# Side-chain substitutions in a minibinder against a SecA DEAD-like domain protein

The starting design was a 79-residue minibinder that laid two helices against a helical surface of a Flavobacterium SecA DEAD-like N-terminal domain-containing protein.

Target sequence: MGLFGNNIKKIIREVRRMSEYYSNDLSKEINESFEDLKSEYDQNSNVVPEFMEFVNQLKPKLDSADASKLDVFTQKISKVDRNAQKGVDALYELSRNQRKITTESLRDIEELELELK

Starting design: MSFEDKMNVQFPLLVTTLTPAIVIQEIVDLLKYIVKNGPENEEELVKEVKDKIEEVKDLIVEIKGYLKKLKKAKEEDDN

The predicted pose of the binder on its target:
């Protein structure tokens, strides 16, 4: 095997090992951490619809000043919930994209190793 | 650690995680090019590959730091 083939094969093996560690070990920890966070969000978010229903029943019974304060507060709560949902959705999309790219990269590097046997 | 604090660590963790995946694919594309086109400019292209490998290693260290923070927070919640 020529010097060119030996040098590139060593680099390809290093990339393969790095990609496998990233894909199989590190990504598993990352996904477990994300799944824990999503579960926590789902538990906290379940209360929001119940709270809004209570507010809708309460508001007509309040004077206009108190009803206005409640509107401001519930709008802030709703915005926080929407922002949290968008964050969780973005994290899910990032995790999915990372896994797709990594799977494709591993397939390609395996093909390169076979071509250089 | 509150949910908000965990989110503030989890979000940069996942954003940072995407970067190594992209750089690894760039490395693979460069290696494909070197294998297909032979040794012309190989020295410069190999240097670029090695630089990108070091970038990935540095990012992996950063990722492990975020994971350590989140793991510690989970242990505290489970008490």
């Amino acid at each position: 095997m020529g010097l060119f083939g030996n040098n590139i094969k060593k680099i390809i093996r290093e990339v393969r090992r790095m990609s496998e560690y990233y894909s199989n070990d590190l990504s598993k920890e990352i996904n477990e951490s994300f799944e824990d966070l999503k579960s926590e969000y789902d538990q906290n978010s379940n209360v929001v619809p119940e709270f809004m229903e209570f507010v809708n029943q309460l508001k007509p019974k309040l004077d206009s000043a108190d009803a206005s304060k409640l509107d401001v507060f519930t709008q802030k709560i709703s915005k926080v919930d929407r922002n949290a949902q968008k964050g969780v959705d973005a994290l899910y999309e990032l995790s999915r994209n990372q896994r797709k790219i990594t799977t494709e990269s591993l397939r390609d590097i395996e093909e390169l190793e076979l071509e250089l046997k | 650690m509150s949910f908000e604090d965990k989110m503030n660590v989890q979000f940069p963790l996942l954003v940072t995680t995407l970067t190594p995946a992209i750089v690894i694919q760039e490395i693979v594309d460069l290696l494909k090019y070197i294998v297909k086109n032979g040794p012309e400019n190989e020295e410069e292209l190999v240097k670029e590959v090695k630089d990108k490998i070091e970038e990935v290693k540095d990012l992996i260290v950063e990722i492990k730091g975020y994971l350590k923070k989140l793991k510690k927070a989970k242990e505290e919640d489970d008490n």

Binder helix 1 supplied most of the interface, running from target L37 and L91, past Y22 and Q98, to I12 and L112. Helix 2 covered target M18 and L26 and formed salt bridges with E14 and D36. All structures and binding effects are computed estimates that await experimental confirmation.

## The middle and ends of the interface

L14Q + A21L in the binder was expected to raise affinity for the target. Q14 gave up leucine's contact with target F34 but hydrogen-bonded to the backbone of L91, while the larger L21 reached target Q98 and T102. Either could have helped, and both were carried forward in the running best.

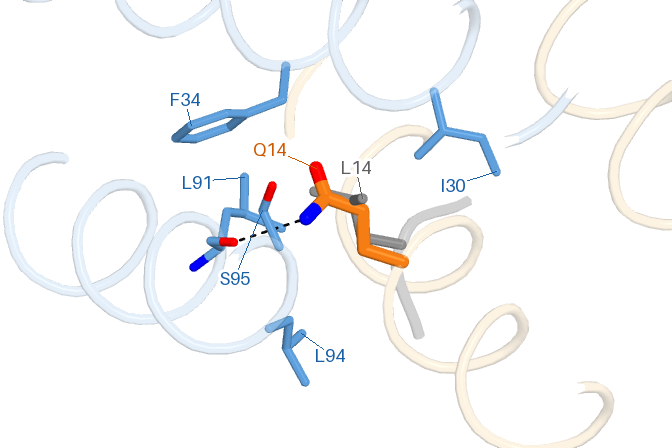
L14Q, with the old side chain gray, the new one orange, and target I30, F34, L91, L94 and S95 blue. Here and below, any dashes link polar atoms that lie close in one sampled model; the text counts only contacts that most of the models share.

With K6W + E42M, predicted binding came out about equal to the running best. W6 traded a salt bridge with target E40 for packing against D36, and M42 still touched target F4, suggesting that the bridge was replaceable. Neither was kept.

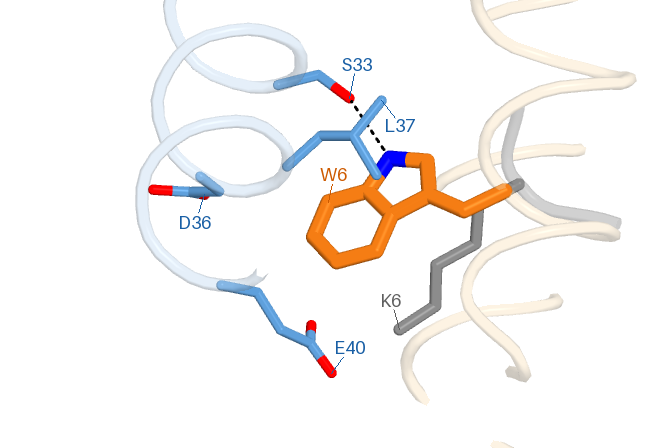
K6W beside target S33, D36, L37 and E40.

When L18K was assessed, the binder was predicted to underperform the running best by far. Leucine had rested on target L94, whereas lysine found no stable partner. An unpaired charge was probably costly beside this nonpolar side chain.

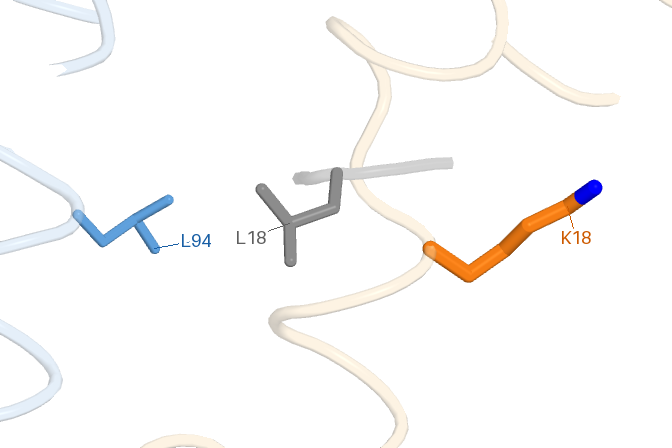
L18K near target L94.

The P39Y + E43F mutant, as modelled, might well bind the target as tightly as the running best. Neither binder position engaged the target consistently before or after, so the aromatic rings apparently added nothing and were not retained.

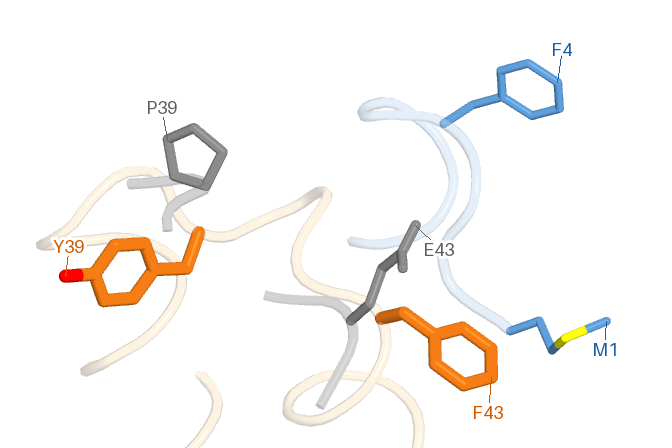
P39Y + E43F near target M1 and F4.

## Nonpolar contacts along helix 1

L31E + E43F + K64F was expected to lower affinity sharply. No reliable bound arrangement emerged, so the new contacts were unknown. L31 had sat among target I11, I12 and L112, where burying a carboxylate was a likely penalty, although removing the hydrogen bond from K64 to target Y21 could also have contributed.

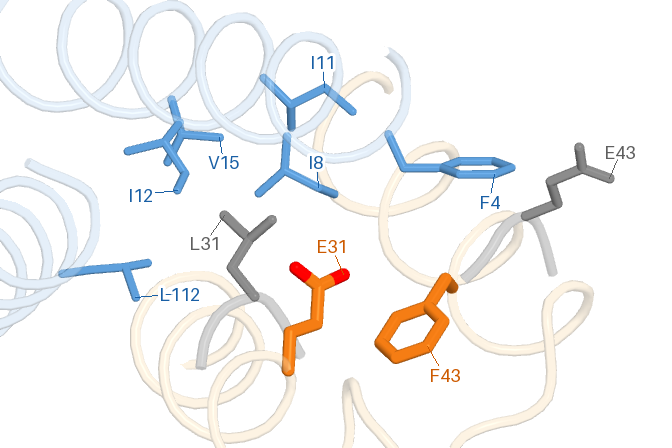
L31E + E43F laid onto the earlier design's pose, with target F4, I11, I12 and L112.

With L31I, computed binding was about level with the running best. Isoleucine lost target I11 but still met I12 and L112, so this patch seemed to accept a differently branched aliphatic side chain. L31 stayed.

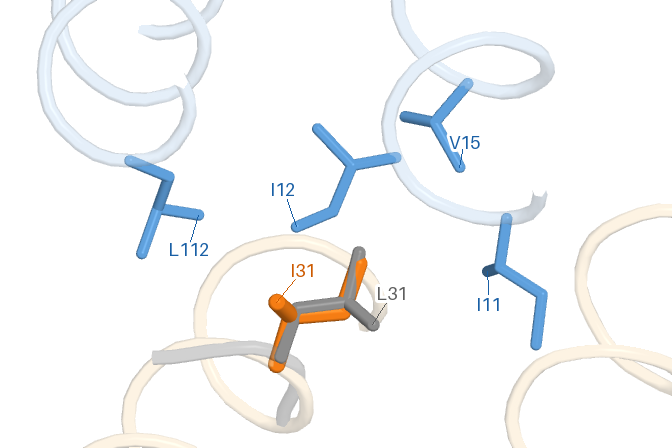
L31I among target I11, I12, V15 and L112.

On assessment of M7L, the binder was predicted to perform like the running best. The shorter leucine held on to target G87 and L91 while losing L37 and V88, contacts that appeared dispensable at this position. M7 was retained.

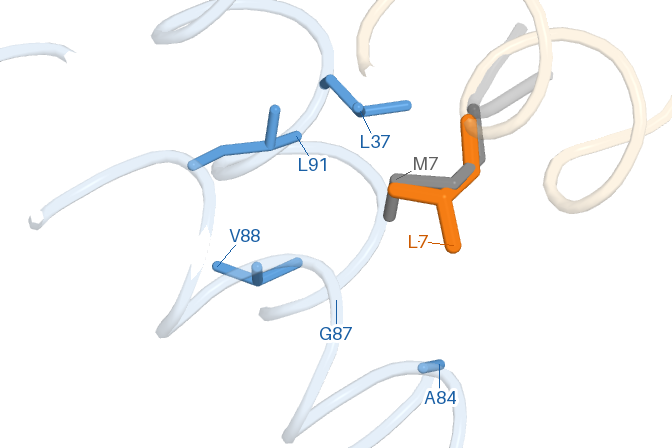
M7L with target L37, G87, V88 and L91.

## The centre of helix 1

Taken alone, the P20A mutant might well bind far more tightly than the running best, according to the prediction, and it was carried forward. A20 lost proline's contact with target Y22, but binder F11 gained target G87 and A90, and binder Q14 hydrogen-bonded to target S95. Proline lacks the amide hydrogen needed for helical hydrogen bonding, so alanine plausibly let helix 1 settle better.

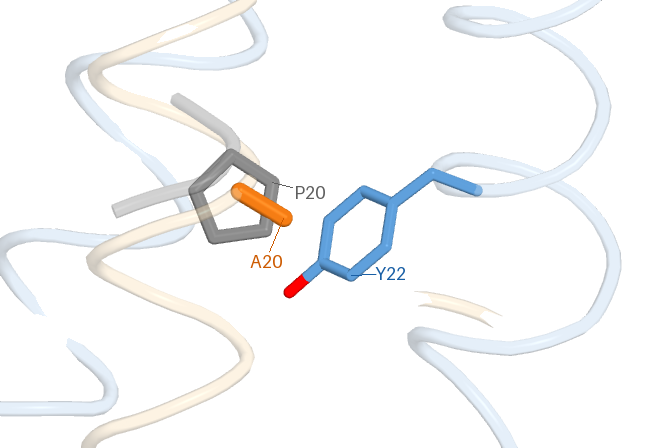
P20A beside target Y22.

Q14Y + D77H was expected to lower affinity for the target. Y14 reached target F34 and hydrogen-bonded to N31, but forfeited glutamine's hydrogen bonds with target L91, S95 and Q98. H77 removed a like charge near target E40, which should have done little harm, leaving Y14 the likelier cause.

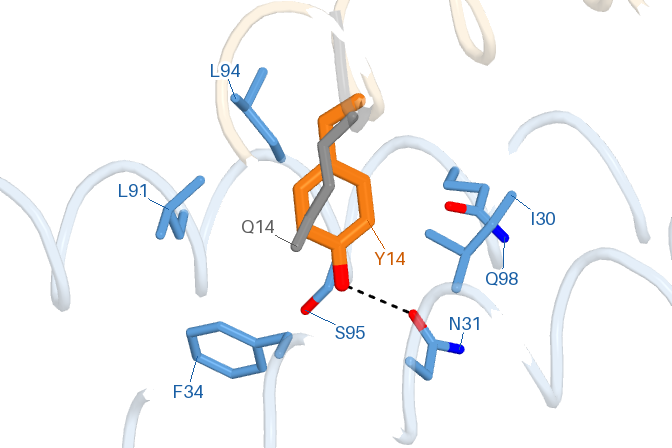
Q14Y among target N31, F34, L91, S95 and Q98.

With F11L + Q14A + G38D, predicted binding came out weaker than for the running best. L11 kept target L91 but lost G87 and A90. A14 touched only target F34 and made no hydrogen bonds to the target, while D38 in the binder loop had no lasting contact. Shrinking the two interface side chains probably explained the decline, though their shares were unresolved.

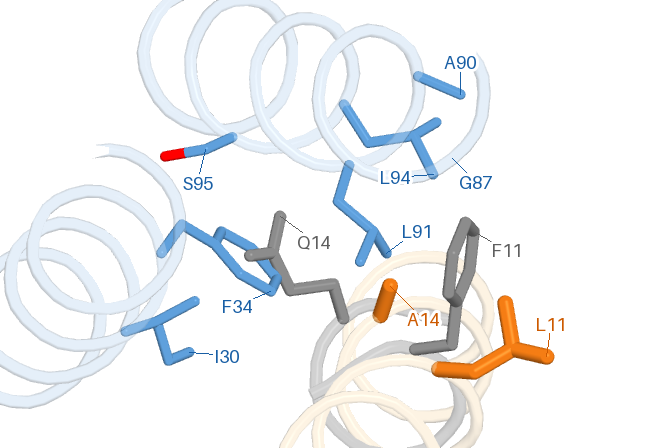
F11L + Q14A with target F34, G87, A90, L91 and S95.

When T17A was assessed, the modelled binder performed like the running best. Threonine's packing against target Y22, I30 and Q98 gave way to a backbone hydrogen bond with Y22, and binder I63 picked up target I30. The changes may have offset each other, and T17 remained in the running best.

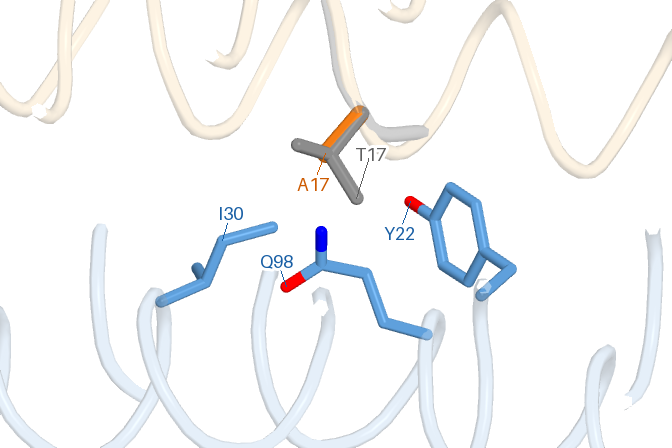
T17A beside target Y22, I30 and Q98.

## The second half of helix 1

By itself, L31V was predicted to give a binder that might well hold the target as tightly as the running best. Valine kept target I12 and exchanged I11 for L112, while binder V49 took up target I11. The patch again seemed tolerant of aliphatic shape, and the substitution was not adopted.

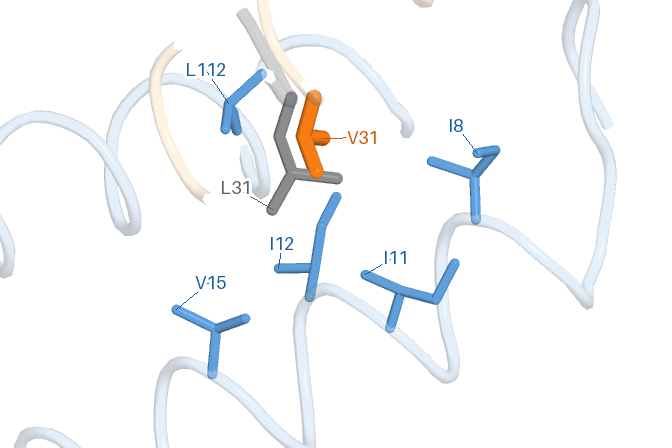
L31V among target I11, I12, V15 and L112.

V15I + L21H + I27V in the binder was expected to leave affinity intact. I15 still only grazed target L94, V27 remained on target V15, and H21 preserved leucine's contacts while hydrogen-bonding to target T102. That bond may merely have repaid the cost of desolvating histidine. None was kept.

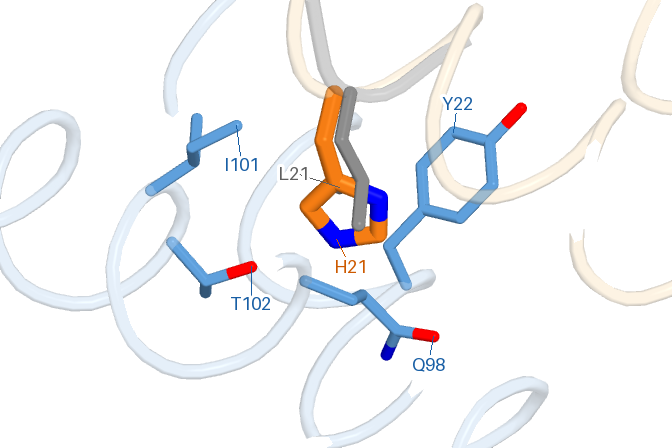
L21H with target Y22, Q98, I101 and T102.

## Around target Y22 and Q98

With T17A + L21A + I24Q, computed binding came out stronger than for the running best, and all three were carried forward. A17 made a backbone hydrogen bond to target Y22, and Q24 lay against the same tyrosine, whereas I24 had only brushed the target. A21, the starting residue, retained just target I101. Because T17A alone had been neutral, the gain presumably came from the other substitutions or from the combination.

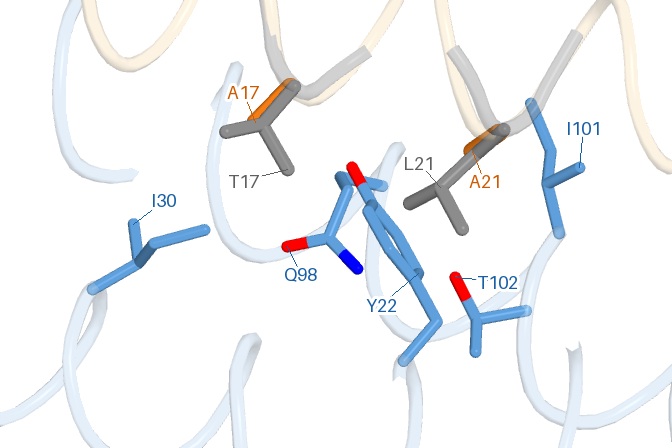
T17A + L21A with target Y22, I30, Q98, I101 and T102.

On assessment of L18N, the binder was predicted to match the running best. Leucine had leaned on target N97 and Q98, and asparagine kept Q98 while hydrogen-bonding to N97 and the backbone of L94. Unlike lysine, this neutral amide found partners, which may explain why it was tolerated. L18 stayed.

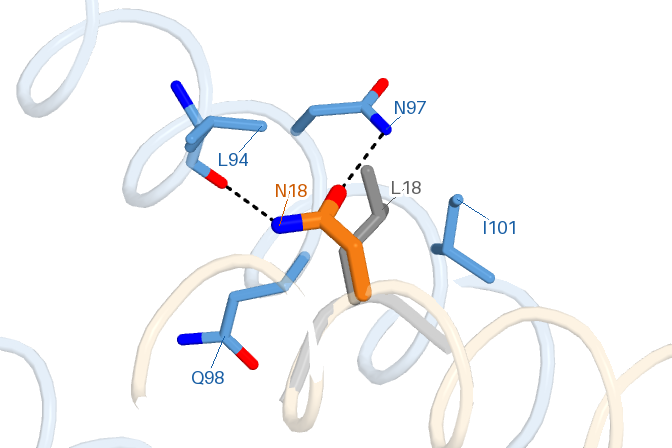
L18N beside target L94, N97, Q98 and I101.

The Q10V + A17Y mutant, as modelled, might well bind less tightly than the running best. V10 kept target L37 and L91 but could not hydrogen-bond to S33. Y17 added packing against target Y22, S27, I30 and Q98, yet binder Q14 lost its bond to the target L91 backbone. The lost polar contacts may have outweighed the added packing, though neither substitution was tested alone.

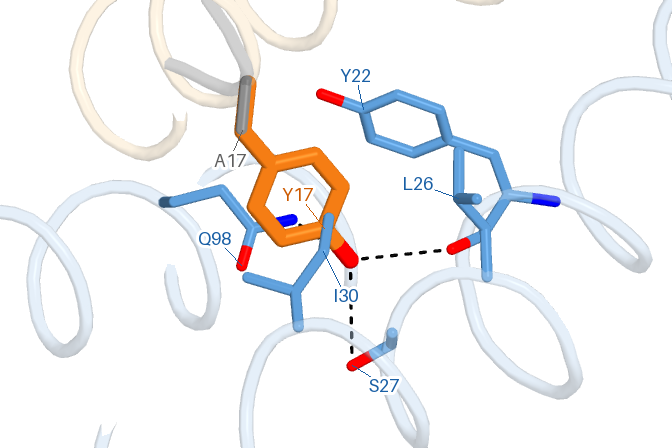
A17Y among target Y22, S27, I30 and Q98.

## The interface as a whole

The best design overall differed from the start by L14Q + T17A + P20A + I24Q. It was predicted to bind far better than the start, with a confidently modelled interface.

Final sequence: MSFEDKMNVQFPLQVTALTAAIVQQEIVDLLKYIVKNGPENEEELVKEVKDKIEEVKDLIVEIKGYLKKLKKAKEEDDN

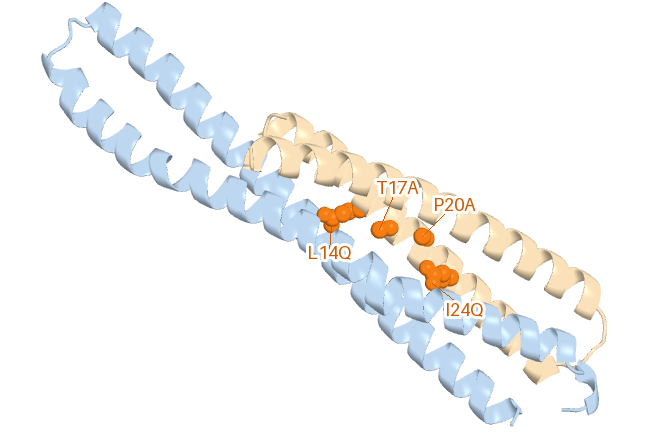
The final complex, with the target pale blue, the binder pale orange, and side chains that differ from the start as orange spheres.

The predictions favored an uninterrupted helix 1, with alanine rather than proline at binder position 20, the only gain traced to a single substitution. Nonpolar side chains carried both ends: binder M7 and F11 near target L91, and leucine, isoleucine or valine at position 31 against target I12. Helix 2 added packing through I60 and I63, with lysines facing the target's acidic residues.

Neutral hydrogen-bonding side chains appeared to suit binder positions 10 and 14, where glutamines reached target S33 and the L91 backbone. Around target Y22 and I101, the favored combination was alanine at 17 and 21 with glutamine at 24, while position 18 accepted leucine or asparagine. The predictions argued against lysine at 18 and, less conclusively because other substitutions accompanied them, against glutamate at 31, tyrosine at 14 or 17, and smaller side chains at 10, 11 or 14.